Substitutions in a minibinder against a Moorena phage tail protein

The target is a phage tail protein from an unclassified Moorena, possibly a single domain of it.

Target sequence: MTRTQLFPESAGTFTVEGLPDVQWATMSTIEAQTPPGGEAYDPDTDRRTQLNGPISYTPITCTTPYSDPQVRQIKAFFENTPIPGRVRDEVTAIFQMGNTTWSLGNVRMIYFATSNMDKLSSDPAYITCRFSFSSTTII

Starting binder, 76 residues: SLSREEIAEAIRFALRIKGIDNEAIVRLLMQNPGAIAIVLRRARDSDAYREAERRGELPPAVREVIERFIEAYEAQ

Computed backbone of the complex, before any changes:
């Protein structure tokens, strides 16, 4: 008997152009808001992206276990934000959760941090990143 | 089995019938088999796909790849 496929809550993925070796252990979801008082209609999208003002997307916060290869890749990405050879300074990412895949446009890493070493803690070290973006397309 | 080139062309078709022509999206999807399956399934079930098939604009090779990829993914 075939049933509708159910995806566990942890089945999401986030893949960023320029960060092929980073595997995220946690990630926030897509959150969007339209401030009151402004308005734009976008004929290239469904009416639900018809804006009352500029769409504001909450940056995605994600973490990955600390490793030297990952921290080097993340640091290089942050400090040299344009992908080498790119005509425009835009990065694309794919965010997938459940049965929906999103393309995110104009993606920028706006923050990264390594967790502090705590000699009294056995908690694993993590790298935390935040990514801003300005557009989404369900694909 | 399916080659990378065959899968990429199926993805391009699925995106193109939605009006999306962006190779960065194709390259990123190739890194994420679950996302590929979702995109191809959504495309196959769309009115745009049925219309492309009616007009003879769905290459048989592309249809075969889409169906085989979805079937293989659903078997896991």
């Amino acid at each position: 008997m075939t049933r509708t496929q159910l995806f566990p809550e942890s089945a999401g993925t986030f893949t960023v152009e320029g960060l092929p070796d980073v595997q995220w252990a946690t990630m926030s979801t897509i959150e969007a808001q339209t401030p009151p008082g402004g308005e734009a209609y976008d004929p290239d999208t469904d009416r639900r992206t018809q804006l009352n003002g500029p769409i504001s997307y909450t940056p995605i916060t994600c973490t990955t276990p600390y490793s030297d290869p990952q921290v080097r890749q993340i640091k290089a990405f942050f400090e040299n934000t344009p992908i080498p050879g790119r005509v425009r300074d835009e990065v694309t990412a794919i965010f997938q959760m459940g049965n929906t895949t999103w393309s995110l446009g104009n993606v920028r890493m706006i923050y990264f941090a390594t967790s502090n070493m705590d000699k009294l803690s056995s908690d694993p070290a993590y790298i935390t990143c935040r990514f801003s973006f300005s557009s989404t397309t369900i694909i | 089995s399916l080659s990378r080139e065959e899968i990429a062309e199926a993805i391009r078709f699925a995106l193109r019938i939605k009006g999306i022509d962006n190779e960065a999206i194709v390259r990123l999807l190739m890194q994420n088999p679950g996302a590929i399956a979702i995109v191809l399934r959504r495309a196959r079930d769309s009115d745009a796909y049925r219309e492309a098939e009616r007009r003879g604009e769905l290459p048989p090779a592309v249809r075969e790849v889409i169906e085989r990829f979805i079937e293989a993914y659903e078997a896991q």

All structures and effects on binding here are computed, so they are plausible guesses from structure prediction rather than measurements.

The first variant is Gln31Thr, in the binder's second helix, where glutamine rests against target Thr15. With this substitution, predicted affinity is essentially preserved. The shorter threonine only grazes Thr15, which suggests that the glutamine contact contributes little. The starting design remains the parent, the best design so far and the basis of the next variant.

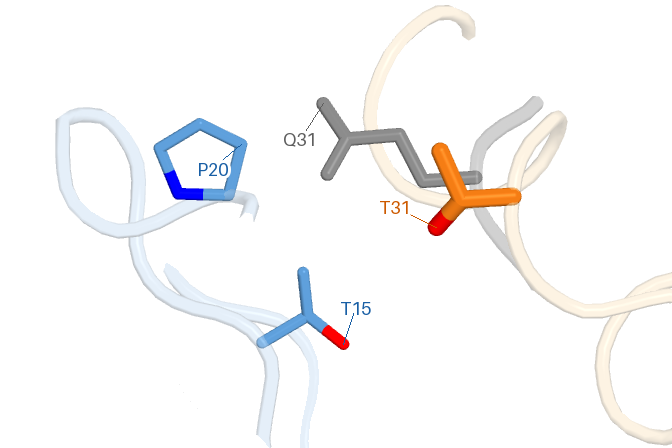
Gln31Thr beside target Thr15 and Pro20, with the old side chain gray, the new one orange and target residues blue. Each close-up shows one of several predicted models, with close polar atoms joined by dashes; the discussion ignores those that don't recur across predictions.

Next comes Leu28Ala/Ile38Val/Arg42Val. Leu28, in helix 2, lies across target Thr15, Glu17, Thr92, Ala93 and Ile94. In helix 3, Ile38 meets target Gln96 and Asn99, and Arg42 brushes target Ile138 and Ile139. The predicted consequence for complex formation is a loss. No reliable bound arrangement emerges. Shrinking the broadly engaged leucine is a plausible cause, but its effect cannot be separated from the others.

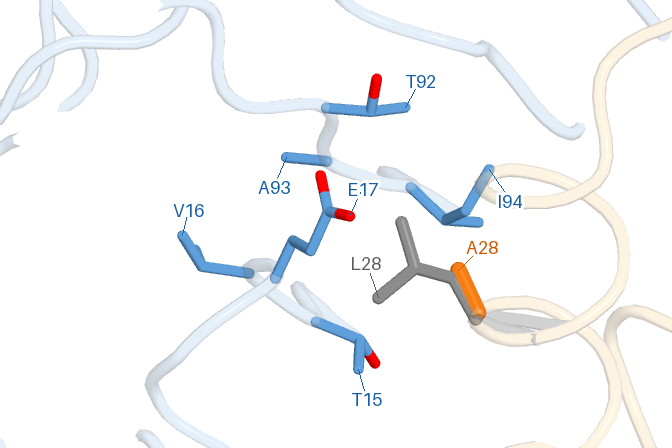
Leu28Ala overlaid on the parent's pose, near target Thr15, Glu17, Thr92 and Ile94.

Arg42Ile alters only the arginine at the fringe of target Ile138 and Ile139. Predicted affinity for this variant goes down. The binder can no longer be placed with confidence, an effect that the arginine's faint contacts do not explain.

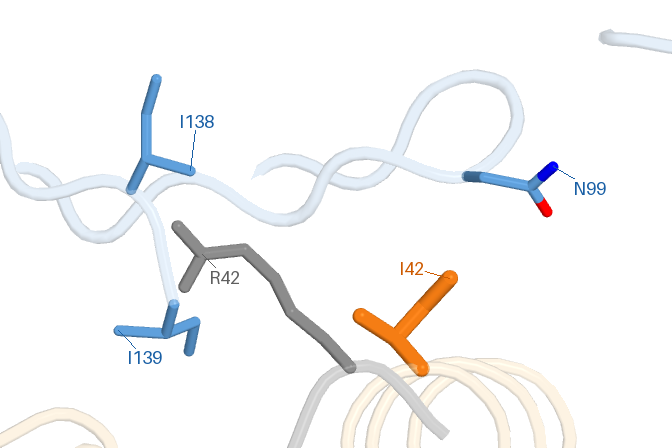
Arg42Ile with target Asn99, Ile138 and Ile139.

Gln31Arg puts a longer, charged side chain in place of the glutamine on target Thr15. The change seems to do little to modelled binding. Arginine keeps the Thr15 contact, reaches target Pro20 and hydrogen bonds to the backbone of target Leu19. The cost of immobilizing a flexible side chain may offset these additions. The parent is unchanged.

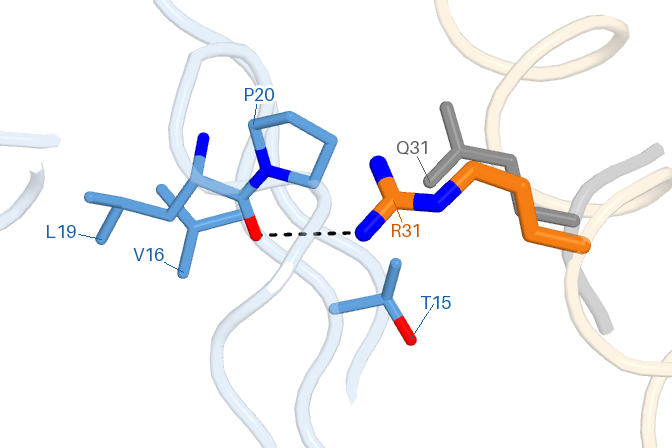
Gln31Arg with target Thr15, Val16, Leu19 and Pro20.

Lys18Met/Leu29Tyr/Asn32Leu spans helix 1, helix 2 and the following loop. Lys18 hydrogen bonds to the backbone of target Ile138, Leu29 leans on target Ile139, and Asn32 hydrogen bonds to target Thr13. Against the target, this variant is a predicted regression from the parent. Its placement is too uncertain for contacts to be read. Methionine cannot make the lysine's hydrogen bond and tyrosine needs more room than leucine, so either could contribute.

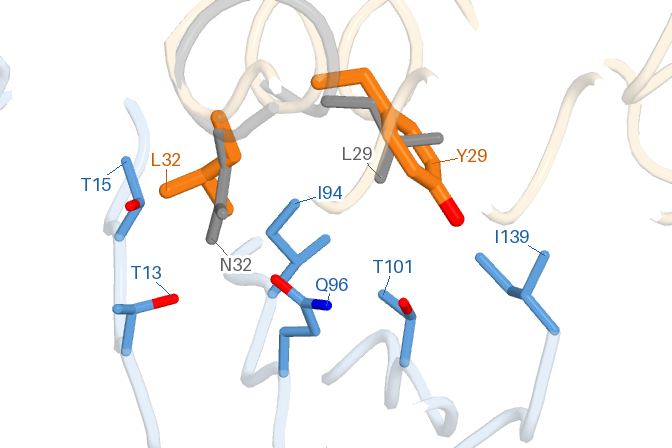
Leu29Tyr and Asn32Leu among target Thr13, Thr15, Ile94, Thr101 and Ile139.

Ile25Gln replaces a helix 2 isoleucine that sits against target Ser103. In this case, the binder is expected to end up binding worse. The prediction settles on no dependable complex. A branched, nonpolar side chain may shield this part of the target's strand better than a flexible amide, which needs hydrogen bond partners once buried.

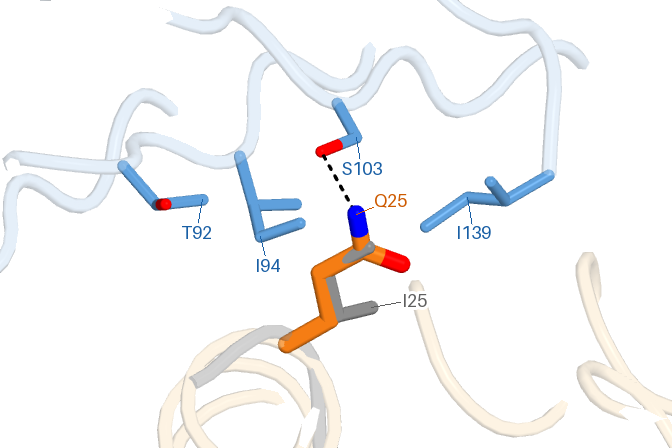
Ile25Gln with target Thr92, Ile94, Ser103 and Ile139.

Gln31Leu makes the neighbour of target Thr15 nonpolar. Where this substitution is made, computed affinity holds about level. Leucine touches target Pro20 instead, apparently trading one modest contact for another. Position 31 has now tolerated small polar, charged and nonpolar side chains, and the starting design is still the parent.

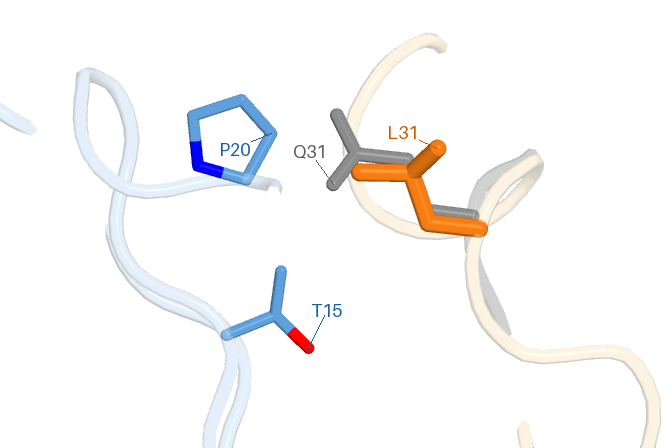
Gln31Leu with target Thr15 and Pro20.

Ile38Thr changes the helix 3 residue lying against target Gln96 and Asn99. For complex formation, the prediction is a gain. Threonine stays against Asn99 and adds a hydrogen bond to target Thr101. This patch is lined with amides and hydroxyls, so a side chain that keeps isoleucine's branching while offering a hydroxyl probably suits it better. Ile38Thr is carried forward in the new parent.

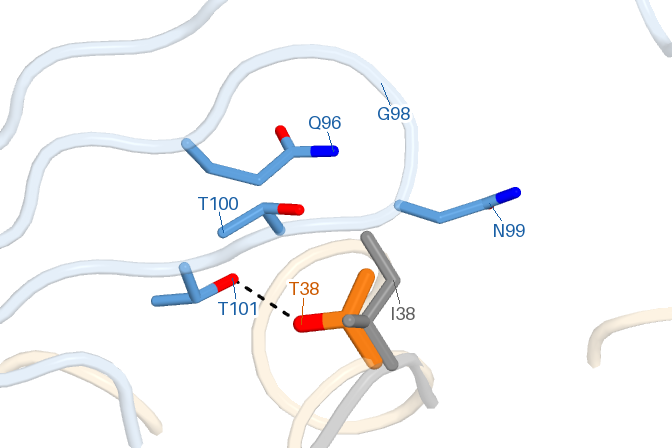
Ile38Thr with target Gln96, Asn99 and Thr101.

Ala24Val/Gln31Arg/Tyr73Trp follows. In the parent, Ala24 of helix 2 only just reaches target Glu17 and Thr92, Gln31 skims target Thr15 and Pro20, and Tyr73 of helix 5 has no consistent target contact. The variant registers as a predicted improvement on the parent. Valine fits against Glu17 and Thr92, while arginine lies along Thr15 and Pro20 and hydrogen bonds to the backbone of target Leu19. Tryptophan finds no steady partner in this structure. Fuller packing at position 24 is a reasonable explanation, since Gln31Arg alone was neutral earlier, but the credit cannot be assigned. All three substitutions pass into the parent.

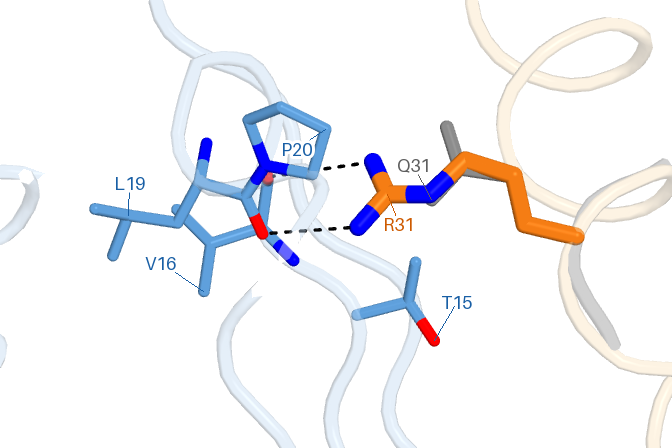
Gln31Arg alongside target Thr15, Val16, Leu19 and Pro20.

Leu29Tyr, now on its own, enlarges the helix 2 residue resting on target Ile139. Here the binder ends up binding far worse in the prediction. Tyrosine touches target Ile94 and Thr101 as well as Ile139, and binder Thr38 gains a hydrogen bond to target Gln96. However, binder Leu15 leaves Ile139, binder Lys18 loses its bond to the target Ile138 backbone, and binder Ile25 leaves target Ser103. The ring seems to act as a wedge, making its own contacts at its neighbours' expense.

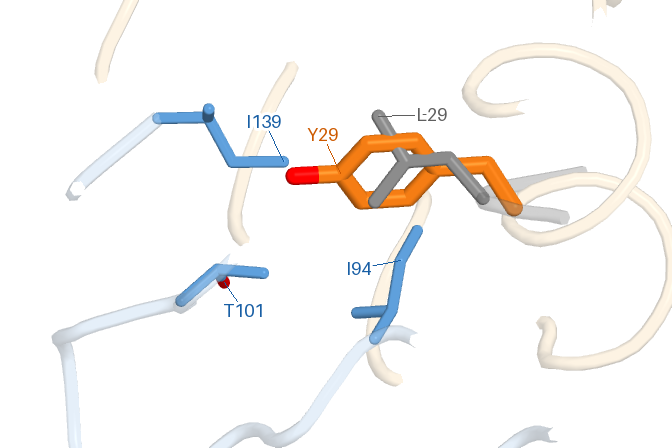
Leu29Tyr with target Ile94, Thr101 and Ile139.

Thr38Ile restores the original residue where threonine touches target Asn99 and hydrogen bonds to target Thr101. With this reversal, the binder's predicted affinity drops. Isoleucine contacts target Gln96, Asn99 and Thr100 but has no hydroxyl to offer Thr101. The exchange has now been made in both directions, and both suggest that the hydrogen bond is worth more than extra nonpolar bulk. Thr38 stays.

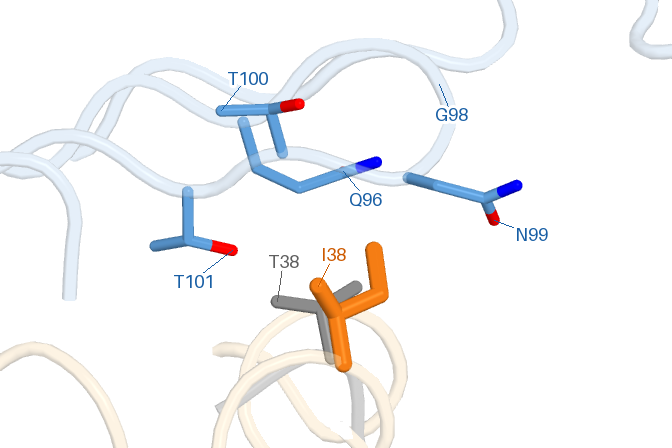
Thr38Ile with target Gln96, Asn99, Thr100 and Thr101.

Asn32Leu changes the loop between helices 2 and 3, where asparagine touches and hydrogen bonds to target Thr13. The computed effect on complex formation is a gain. Leucine spreads over target Gly12, Thr13, Phe14, Thr15 and Ile94. Binder Arg31 gives up its bond to the target Leu19 backbone and gains one to Thr15, while binder Ala35 settles against target Thr101 and forms a backbone hydrogen bond with target Gln96. Burying the nonpolar surface around Phe14 and Ile94 probably outweighs the lost asparagine bond. In hindsight, the decline with Lys18Met/Leu29Tyr/Asn32Leu more likely came from its other substitutions. Leu32 joins the parent.

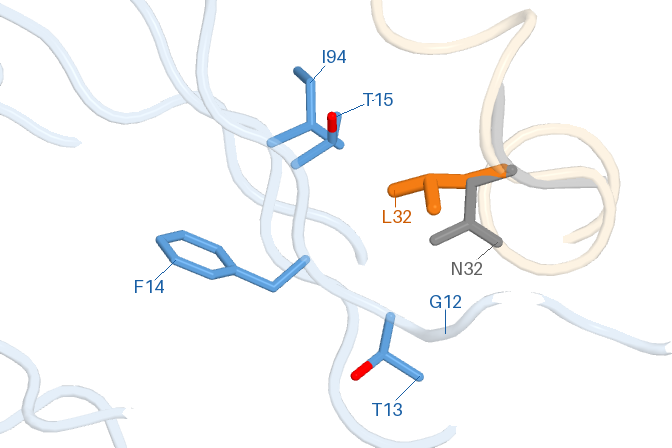
Asn32Leu, with the previous binder overlaid on the new pose, beside target Gly12 through Thr15 and Ile94.

Ile25Val/Leu32Lys/Thr38Lys alters the isoleucine on target Ser103, the leucine covering the patch around target Phe14, and the threonine bonded to target Thr101. Predicted affinity for this variant goes down sharply. Val25 touches target Ile94 instead, Lys32 keeps only target Thr15, and Lys38 bonds to the backbone of target Gly98. Binder Arg31 also loses its hold on target Thr15 and the Val16 backbone. Long, charged side chains appear to undo both the nonpolar cover and the short polar contact, though each substitution's share is unknown.

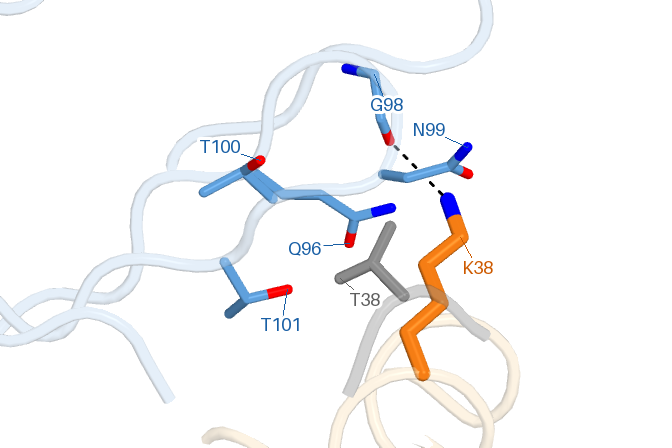
Thr38Lys with target Gln96, Gly98, Asn99 and Thr101.

In Val24Tyr/Ala35Val/Ala75Val, every substituted side chain grows. Val24 sits against target Glu17 and Thr92, Ala35 touches target Thr101 and bonds through its backbone to target Gln96, and Ala75 in helix 5 has no lasting target contact. The combination seems to hurt modelled binding badly. Tyr24 turns to target Arg86 and hydrogen bonds with it, Val35 meets Gln96 and Thr101 without the backbone bond, and Val75 remains unengaged. Binder Lys18 loses its bond to target Ile138, and target Thr15 loses binder Leu28's packing and binder Arg31's hydrogen bond. Extra bulk at 24 or 35 may push the binder out of register.

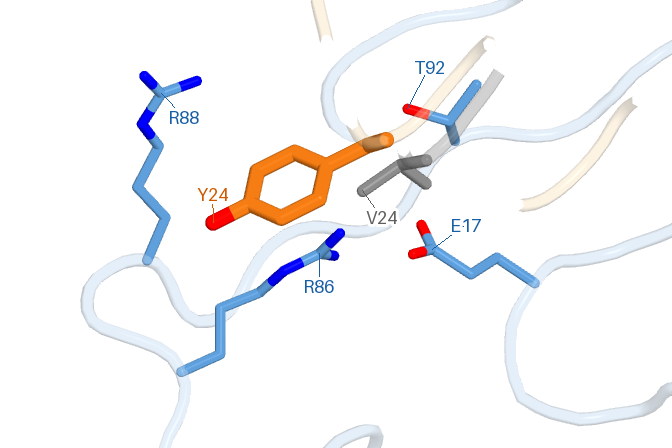
Val24Tyr with target Glu17, Arg86, Arg88 and Thr92.

Arg27Lys keeps the positive charge of a helix 2 residue that forms a salt bridge with target Glu17. The prediction shows no appreciable change from the parent. Lysine makes no persistent contact with the target, so the salt bridge appears dispensable, perhaps because water competes well for both charges. The parent retains Arg27.

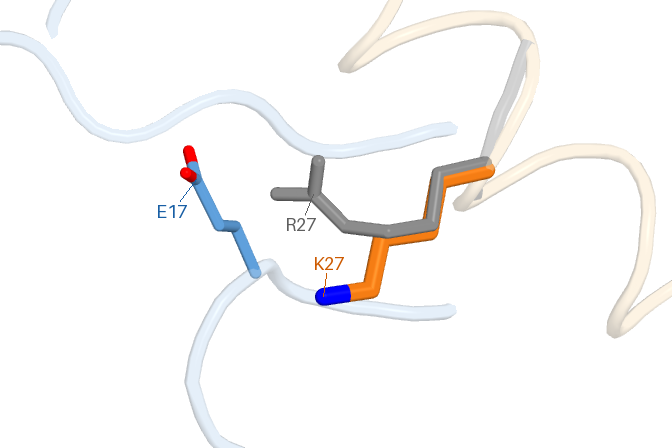
Arg27Lys with target Glu17.

Arg42Ile returns on the current parent, in which the arginine lies against target Ile138. The binder is again predicted to end up binding worse. Isoleucine only grazes target Asn99 and Ile139, and a new contact between binder Ile20 and target Ile139 evidently does not compensate. Arginine's long stem may reach a surface that short, branched residues cannot, and its stronger preference for helices could matter in both parents.

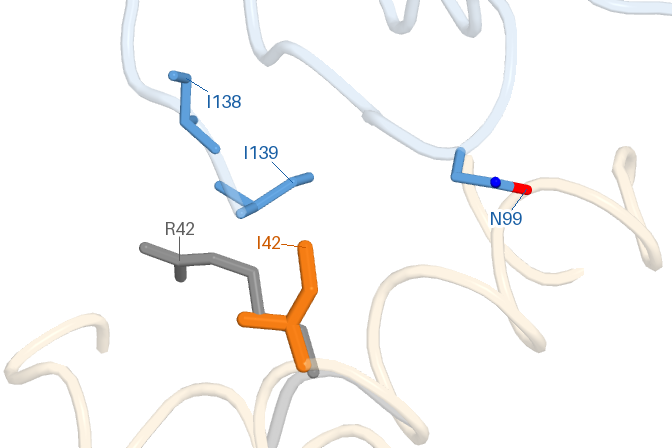
Arg42Ile near target Asn99, Ile138 and Ile139.

Leu29Gln/Gly34Thr/Ala35Tyr replaces the leucine on target Ile139, a helix 3 glycine in slight contact with target Gln96, and the alanine beside target Gln96 and Thr101. Where these substitutions are made, predicted affinity falls steeply. No trustworthy docking remains to inspect. A tyrosine in alanine's small space and an amide against nonpolar Ile139 are both plausible causes, and a threonine in place of glycine may add crowding.

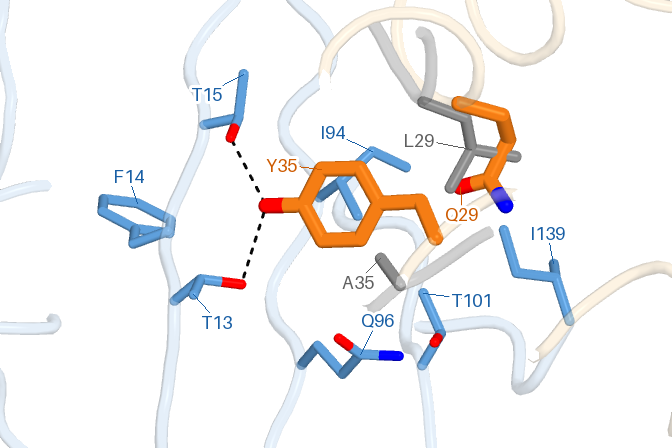
Ala35Tyr and Leu29Gln among target Phe14, Ile94, Gln96, Thr101 and Ile139.

Lys18Ile/Ala35His/Thr38Asn changes residues that hydrogen bond to the target: Lys18 to the backbone of Ile138, Ala35 through its own backbone to Gln96, and Thr38 to Thr101. The expected consequence for complex formation is a large loss. The binder's position becomes uncertain, so the contacts offer no explanation. On chemical grounds, isoleucine cannot replace the lysine's bond, histidine may crowd position 35, and asparagine places its polar atoms differently from threonine.

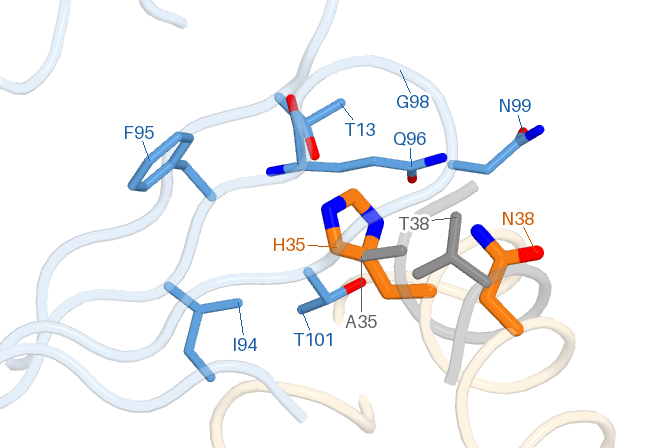
Ala35His and Thr38Asn among target Ile94, Gln96, Asn99 and Thr101.

The best design overall is Ala24Val/Gln31Arg/Asn32Leu/Ile38Thr/Tyr73Trp. It is predicted to bind far better than the starting design, with a confidently modelled interface.

Final binder: SLSREEIAEAIRFALRIKGIDNEVIVRLLMRLPGAIATVLRRARDSDAYREAERRGELPPAVREVIERFIEAWEAQ

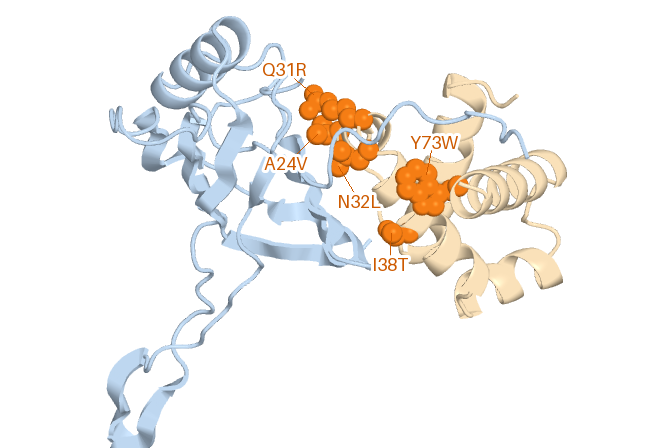
The whole final complex, with the target pale blue, the binder pale orange and side chains that differ from the start as orange spheres.

The predictions favor a binder that covers the target's strands with medium-sized aliphatic side chains. Binder Leu28 spans target Thr15, Glu17 and Thr92 through Ile94, flanked by binder Val24 and Ile25, while binder Leu32 covers target Gly12 through Thr15 and Ile94. Binder Leu15, Leu29 and Val39 gather around target Ile139. In the final complex, binder Pro33, Phe69, Ala72, Trp73 and Gln76 also surround target Phe7, although no variant isolates the value of that cluster.

At the polar patch of target Gln96, Asn99 and Thr101, the predictions favor small residues: a hydrogen-bonding threonine at binder position 38 and probably alanine at 35. Near target Ile138, they favor retaining the long side chains of binder Lys18, which bonds to its backbone, and Arg42, which lies against it. Of the substitutions kept, Ile38Thr and Asn32Leu have the clearest individual support. Position 31 is permissive, and position 27 accepts lysine for arginine.

The predictions argue against tyrosine at binder position 29, glutamine at 25 and isoleucine at 38 or 42. Larger residues at 35, tyrosine at 24, lysine at 32 or 38 and removal of Lys18 also look unfavorable, though only combined substitutions support this. Across these variants, a new contact appears to help predicted binding only when the surrounding interface stays largely in place.